# Mutating a minibinder on a helical face of 2'-5' RNA ligase

The surface this binder covers on 2'-5' RNA ligase is mostly one exposed helix, where leucines, a methionine and a tyrosine sit among acidic residues. A second helix and nearby loops form the rim of the patch. The binder is a 68-residue miniprotein with a helix and several strands. All structures here are computer models, and every binding effect is predicted from them rather than measured.

Target sequence: MRPQDLANFIGKEIVATEKRDGENNTLYPDRIHARSVDGRHHPSRDWLKNWWSKFRHEIPEGHRICGEGLWARHSIAYHLGKDGMFFEGFSMWDDRNRCLSWDETMLYFELLGIKSVPVLYRGIFDEDVIKKLYDPKRDYEKSEGYVIRLAEGFHYSKFQQSVCKYVRKDHVQTKDHWMHSEIVPNI

Starting binder: MKSISSSDKILFGFERDDRLYFVVRTESGEIFVVLRDEDGDEEVVAEITIAEAYALFKSVKVVYKGFN

The predicted pose of the binder on its target:
């Protein structure tokens, strides 16, 4: 994180969430988009398609929901089998390409039965608090890092000044490895 | 329904015309608007859809949120 990346947060309410280590997915009313280099069928997405199909008609026209698909293990192993939930949402966007406020997003997630990424902090931006959200001795093997966003809504054109992420040192994205090797579910 | 049950999820509360309302979701997924009077008695005044709940949230003075 660079100092200029934090300037727009000063004096504003923010939400800090755990950065989950999975596959980025976007849910539309009529399709799912994964941020992979190909669109081929992968068994890791079968659960997601079945789950999404139950509520997809309640996603408003032109809206999308962004979150992390957690079925396939990447670098960090999770134990999600107790709840059987392998998607965690972190944003929702309207038909004017505005990110909904955190409150609006959490309301929609409650209404649709979507689990959010873990919230680490919500409040007025405080650099001292933010510095303590990740402790390498405590967190290195259990967390990729965190994401900070404005609690208020913002247009996509303001994304770079409205969202900031920290990724742990030496984290390696394992997307190609899990896609080309046997899938190990996070159960 | 006379009052919000312990198993209902309060999504949010709002004020309108000096009255306090709550939007609640039952275990079966029904969404109700509940009016609370001065004595704490509650009356279901509407059943609404997900789209209507969201539209309501955006349009009213929210005074309570049942989510973080």
């Amino acid at each position: 994180m660079r100092p200029q990346d934090l300037a727009n947060f000063i004096g504003k309410e923010i939400v800090a969430t755990e950065k989950r280590d999975g596959e980025n997915n976007t849910l539309y009313p009529d399709r799912i988009h994964a941020r992979s280099v190909d669109g081929r069928h992968h068994p890791s997405r079968d659960w997601l398609k079945n789950w999404w199909s139950k509520f997809r008609h309640e996603i408003p026209e032109g809206h999308r929901i962004c979150g992390e698909g957690l079925w396939a293990r990447h670098s960090i192993a999770y134990h999600l089998g107790k709840d059987g939930m392998f998607f965690e949402g972190f944003s929702m966007w309207d038909d004017r390409n505005r990110c909904l406020s955190w409150d609006e997003t959490m309301l929609y997630f409650e209404l649709l039965g979507i689990k959010s990424v873990p919230v680490l902090y919500r409040g007025i931006f405080d650099e001292d608090v933010i510095k303590k959200l990740y402790d390498p001795k405590r967190d290195y093997e259990k967390s990729e890092g965190y994401v900070i966003r404005l609690a208020e809504g913002f247009h996509y054109s303001k994304f770079q000044q409205s969202v900031c992420k920290y990724v742990r040192k030496d984290h390696v994205q394992t997307k190609d490895h899990w896609m080309h090797s046997e899938i190990v579910p996070n159960i | 329904m006379k009052s919000i049950s312990s198993s209902d999820k309060i999504l949010f509360g709002f004020e309108r015309d000096d009255r306090l309302y709550f939007v609640v979701r039952t275990e079966s997924g029904e969404i109700f608007v509940v009016l609370r009077d001065e004595d704490g008695d509650e009356e279901v005044v509407a059943e609404i859809t997900i789209a209507e709940a969201y539209a309501l949230f955006k349009s009213v003075k929210v005074v309570y949120k049942g989510f973080n």

At the outset, I50, A53, Y54 and F57 of the binder's helix lie along the target helix, between D103 and L111. The binder's strands put L11 and F12 against target L107 and I31 against target L111, while F67 in its tail covers target D103, M106 and L107. Each round mutates the incumbent, the best design so far, and is judged against it.

## Round 1: I50L and Y54N

Together, I50L and Y54N are predicted to destabilize the complex severely. In the incumbent's helix, I50 touches target E58, Y108 and L111, and Y54 lies against target L100, E104 and Y108. The variant cannot be placed reliably on the target, so its contacts are unknown. Replacing a broad ring with a small amide is a plausible cause, but the two mutations cannot be separated here.

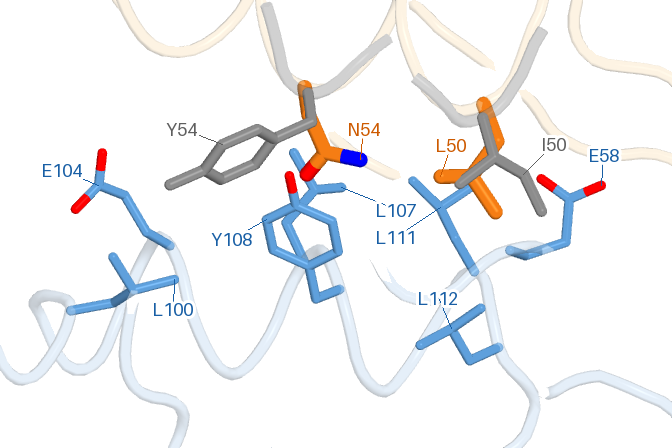
Binder mutations I50L and Y54N near target E58, E104, Y108 and L111, with old side chains gray, new ones orange and target residues blue. Each close-up shows one of several predicted models, with close polar atoms joined by dashes; the text goes by what most predictions agree on, which may be fewer bonds.

## Round 2: Y54K and F57V

With Y54K and F57V, predicted binding is greatly reduced. The binder helix gives up two rings: Y54, and F57, which rests on target D103, E104 and L107. No trustworthy bound arrangement emerges. Lysine might seem a good match for an acidic neighborhood, but any attraction apparently fails to make up for the lost packing.

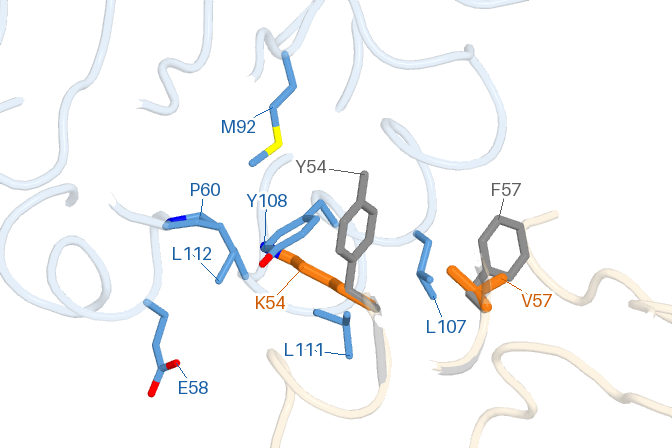
Y54K and F57V overlaid on the incumbent's pose, with target residues including L107, Y108 and L111.

## Round 3: R25K

R25K is predicted to boost binding and is carried forward. From the binder's second strand, arginine hydrogen-bonds to the backbone of target E110, whereas lysine reaches the backbones of both E110 and L111. Carbonyls at a helix's C-terminal end often lack partners, so the compact ammonium group probably caps this end more effectively, with no change in charge.

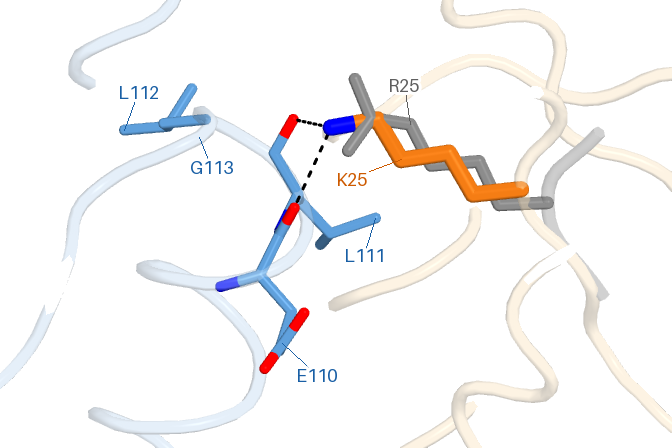
R25K beside target E110, L111, L112 and G113.

## Round 4: F57Q

Predicted binding falls sharply with F57Q. The phenylalanine lies across target D103, E104 and L107, and with glutamine the binder's placement becomes uncertain. Since nothing else changes, position 57 clearly matters in the model. The ring probably covers the leucine and the carbon stems of the two acids in a way a polar amide cannot.

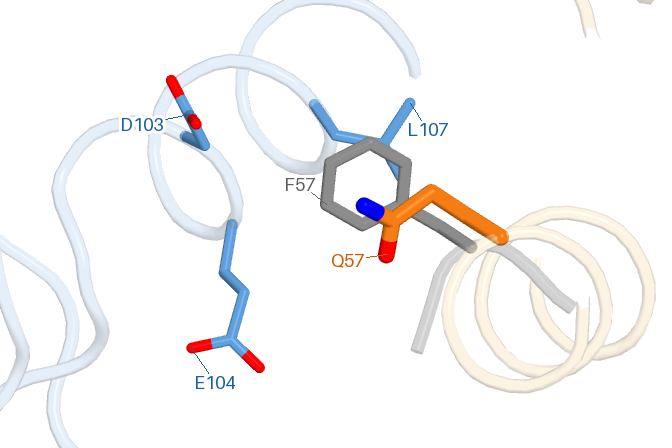
F57Q with target D103, E104 and L107.

## Round 5: Y54N and F57V

Combining Y54N with F57V is predicted to diminish binding drastically. In the incumbent, these two rings cover target D103, E104, L107 and Y108 between them, and the variant has no dependable docked position. Valine keeps position 57 nonpolar, but that is evidently insufficient alongside an asparagine at 54.

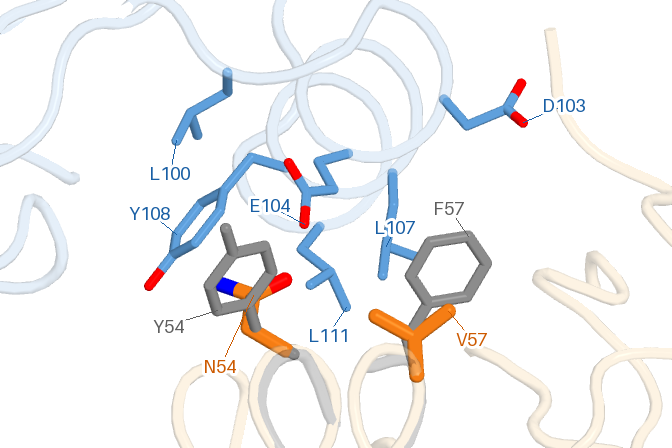
Y54N and F57V superimposed on the incumbent's pose, near target D103, E104, L107 and Y108.

## Round 6: I31V and A53S

I31V with A53S leaves predicted binding essentially unchanged, so the incumbent stays. Both binder positions face target L111. The shorter valine on the third strand only grazes it, while serine on the helix keeps the contact alanine made. Both sites seem to tolerate small changes, although opposing effects could be cancelling.

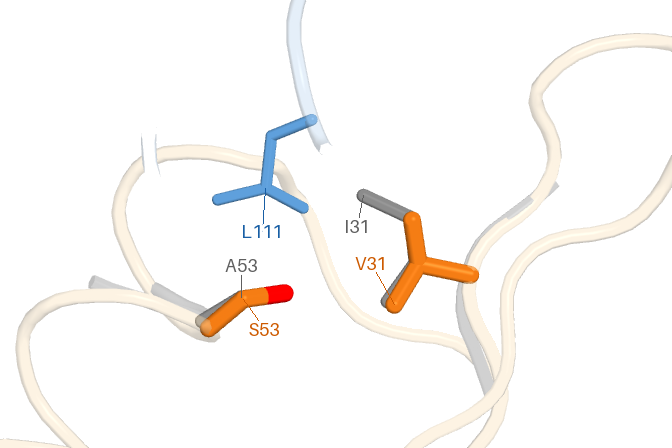
A53S and I31V around target L111.

## Round 7: I31V and I50Y

The pair I31V and I50Y is predicted to stabilize the complex, and both mutations join the incumbent. Like the isoleucine before it, Y50 contacts target E58, L111 and L112, but it adds a hydrogen bond to the L111 backbone. V31 again loosens its contact with L111, and binder F67 picks up target E110.

Tyrosine is the likelier source of the gain, since it offers both a packing surface and a hydroxyl for the helix end. It is never tested alone, however.

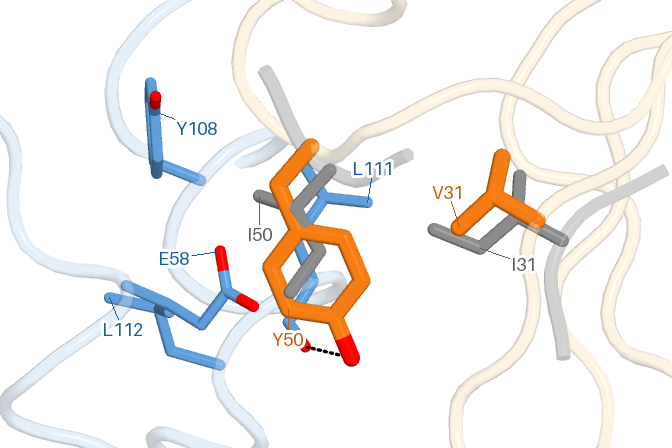
I50Y and I31V with target E58, Y108, L111 and L112.

## Round 8: K9Y

K9Y brings a large reduction in predicted binding. In the incumbent, K9 on the first strand forms a salt bridge with target E110, and the tyrosine variant yields no reliable complex. Losing a positive charge beside this acidic surface may be responsible, as may the bulk of the ring.

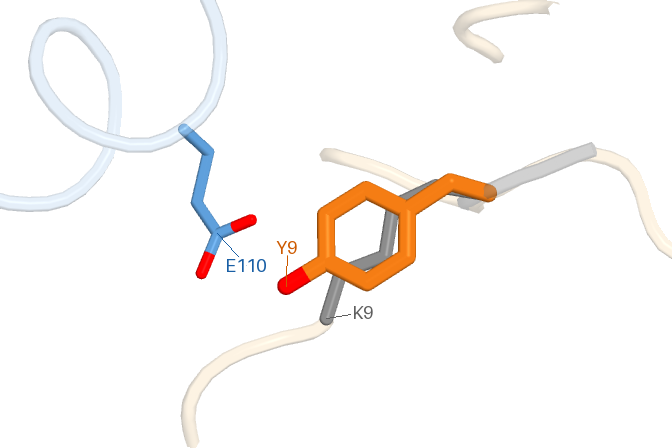
K9Y laid over the incumbent's pose, next to target E110.

## Round 9: F12N

F12N is predicted to destabilize the complex strongly. Phenylalanine on the first strand sits against target L107, which asparagine scarcely reaches. Binder L11 gains a contact with target E110, but that does not compensate. L107 is surrounded by binder L11, F12, F57 and F67, so the mutation probably opens a polar gap in a hydrophobic cluster.

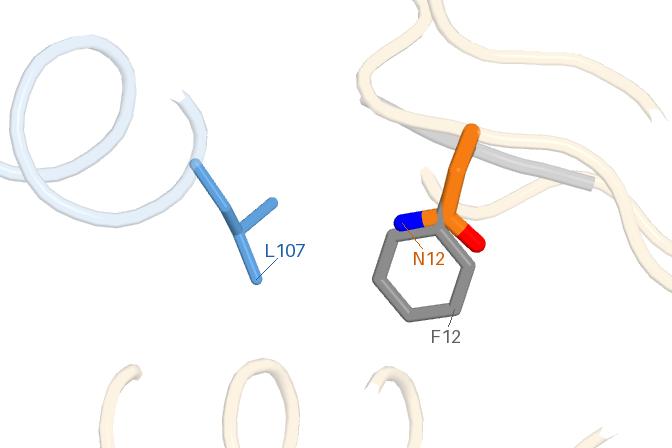
F12N facing target L107.

## Round 10: Y54I and K58W

Predicted binding is reduced by Y54I with K58W. Isoleucine keeps target E104 and Y108 and adds L107 and L111, but loses L100. One helical turn along, tryptophan hardly meets target E104, against which K58 rested. Binder F57 loses E104 too, while L11 gains target E110 and the N68 backbone bonds to target R122.

New contacts therefore need not mean a better interface. The loss may come from poorer coverage of L100 and E104, or from removing a positive charge.

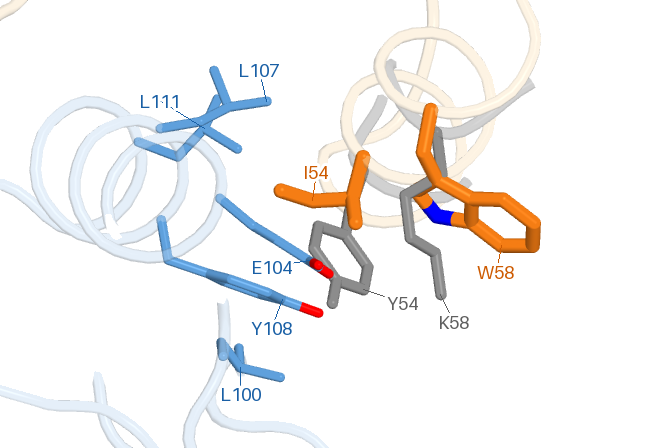
Y54I and K58W among target L100, E104, L107, Y108 and L111.

## Round 11: E47Q and A51F

With E47Q and A51F, predicted binding is improved, and both are kept. Alanine on the binder helix only brushes target Y108, whereas phenylalanine reaches P60 in a loop at the rim. Aromatic rings often stack well on proline, which could explain the gain. Binder position 47, on the fourth strand, makes no lasting target contact in either form, though removing its negative charge might help near an acidic patch.

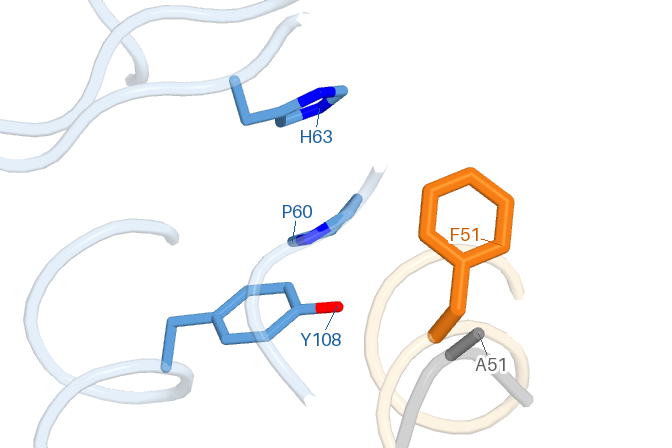
A51F with target P60, H63 and Y108.

## Round 12: Y50S and F67M

Y50S plus F67M is predicted to diminish binding heavily. Serine hydrogen-bonds to target E58 and still touches L111, but loses L112 and the bond to the L111 backbone. In the tail, methionine retains target M106 and L107 while trading D103 for E110. Binder A53 also comes into contact with target L111. Either lost ring could account for the drop.

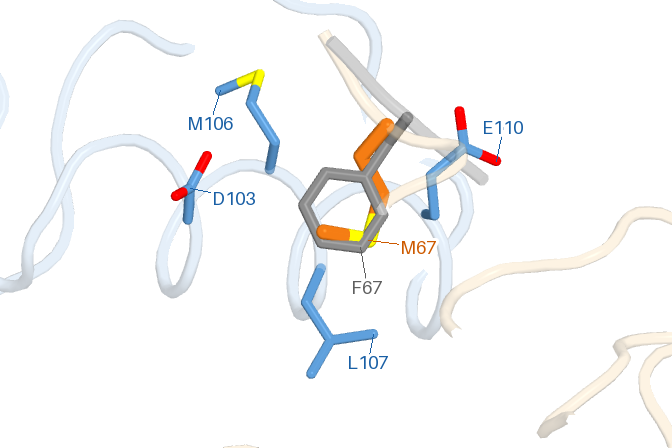
F67M beside target D103, M106, L107 and E110.

## Round 13: K9Y and F51I

K9Y and F51I together reduce predicted binding. Tyrosine lies against target E110, which K9 only skims in this incumbent, and isoleucine keeps the contact with target P60. The contacts alone do not explain the loss. Both variants carrying K9Y fare badly, so lysine's charge may be useful even without a close salt bridge.

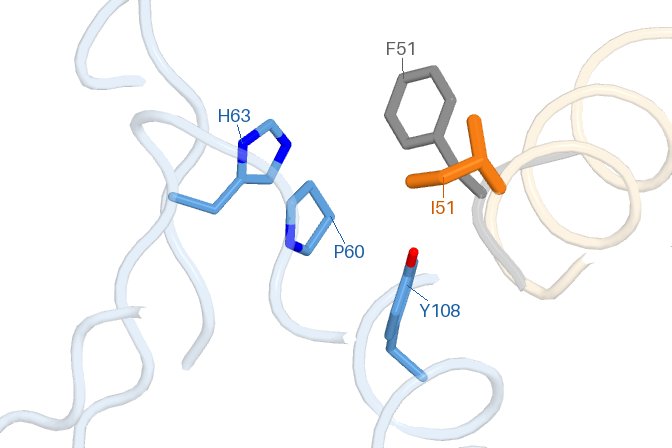
F51I near target P60, H63 and Y108.

## Round 14: F51E and Y54F

F51E with Y54F is predicted to destabilize the complex. The target partners stay the same: P60 for position 51, and L100, E104 and Y108 for position 54. Any explanation must therefore rest on general chemistry. Glutamate is probably a poorer cover for proline and brings negative charge toward an acidic surface, but the missing tyrosine hydroxyl could also count.

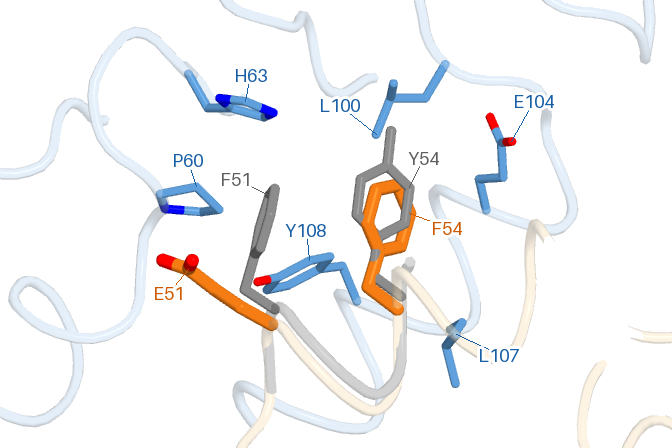
Y54F and F51E with target residues including P60, L100, E104 and Y108.

## Round 15: Y50L and F57K

Predicted binding drops steeply with Y50L and F57K. The variant's position on the target is too uncertain to read contacts from. Leucine cannot make Y50's hydrogen bond to the backbone of target L111, and lysine puts a charge where F57 covers target L107. As in round 2, nearby acids do not rescue a variant that swaps a ring for lysine.

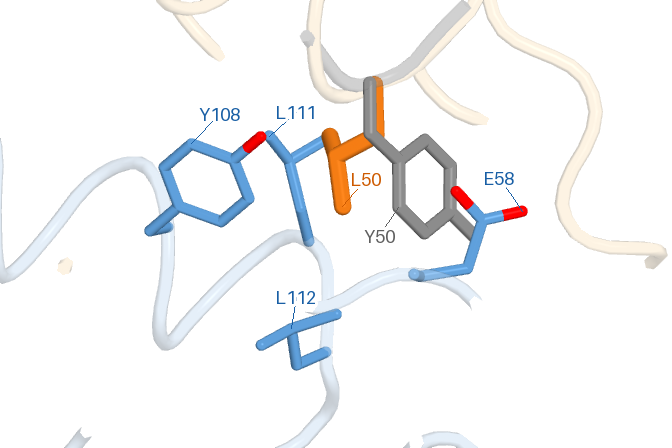
Y50L mapped onto the incumbent's pose, with target E58, Y108, L111 and L112.

## Round 16: Y54E

On its own, Y54E greatly reduces predicted binding. Glutamate still touches target E104 and Y108, but loses L100 and places its negative charge close to that of E104. Repulsion probably compounds the loss of aromatic packing, although charge cannot explain the poor showing of variants with neutral residues here.

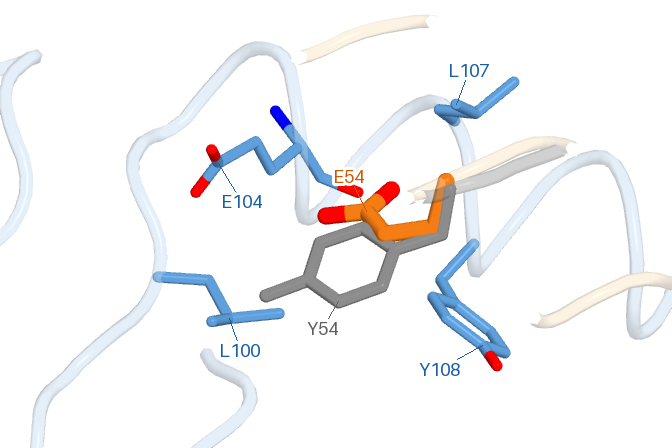
Y54E against target L100, E104, L107 and Y108.

## Round 17: V31L and F67M

V31L with F67M is predicted to destabilize the complex substantially. Leucine makes fuller contact with target L111 than valine does. Methionine keeps target M106 and L107 but loses D103, and the backbone hydrogen bond from binder N68 to target W102 disappears. Both F67M variants lose the D103 contact and fare very poorly, which suggests that the ring seats the tail, though neither isolates it.

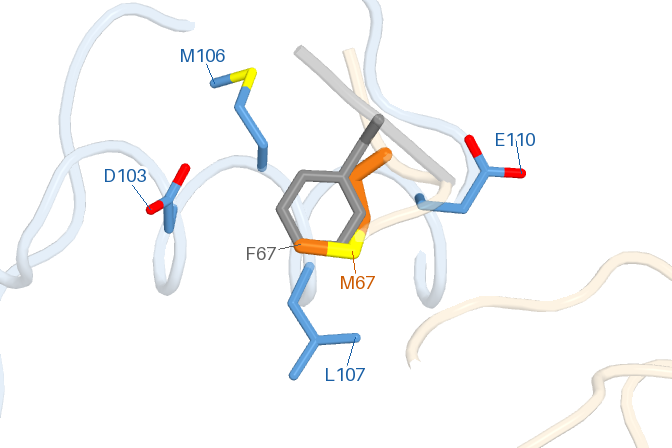
F67M with target D103, M106, L107 and E110.

## The resulting design

The best design is the incumbent from round 11, carrying R25K, I31V, E47Q, I50Y and A51F. Its predicted binding is much improved over the start, and its interface is modelled with confidence.

Final binder: MKSISSSDKILFGFERDDRLYFVVKTESGEVFVVLRDEDGDEEVVAQITYFEAYALFKSVKVVYKGFN

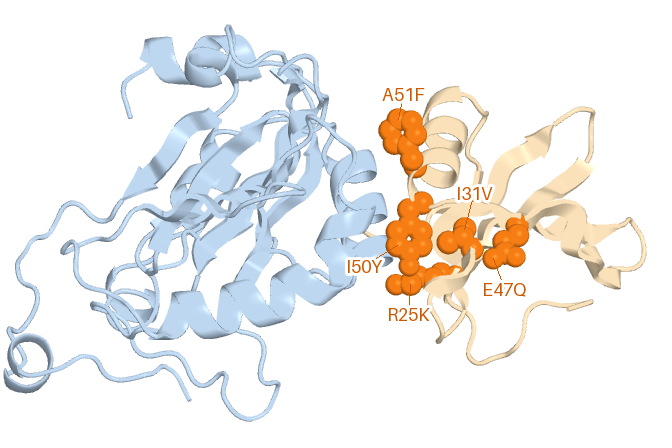
The whole final complex, with the target pale blue, the binder pale orange and side chains that differ from the start as orange spheres.

## What this target wants from a binder

The predictions favor aromatic coverage of the target helix: binder F12 on L107, F57 across D103, E104 and L107, and Y54 on L100, E104 and Y108. Single mutations support each of these. Paired mutations also point to phenylalanine at binder position 67, over target D103, M106 and L107, and at position 51, on target P60.

At the end of the target helix, the models prefer side chains that donate hydrogen bonds to the backbone, namely binder K25 and Y50. Lysine also does better than tyrosine at binder position 9, near target E110, while positions 31 and 53 appear to accept small changes.

The predictions argue against replacing the interface rings with smaller, polar or charged side chains, and against putting an acid beside target E104. Acidic as this patch is, it appears to suit rings over its center and lysines around its edge.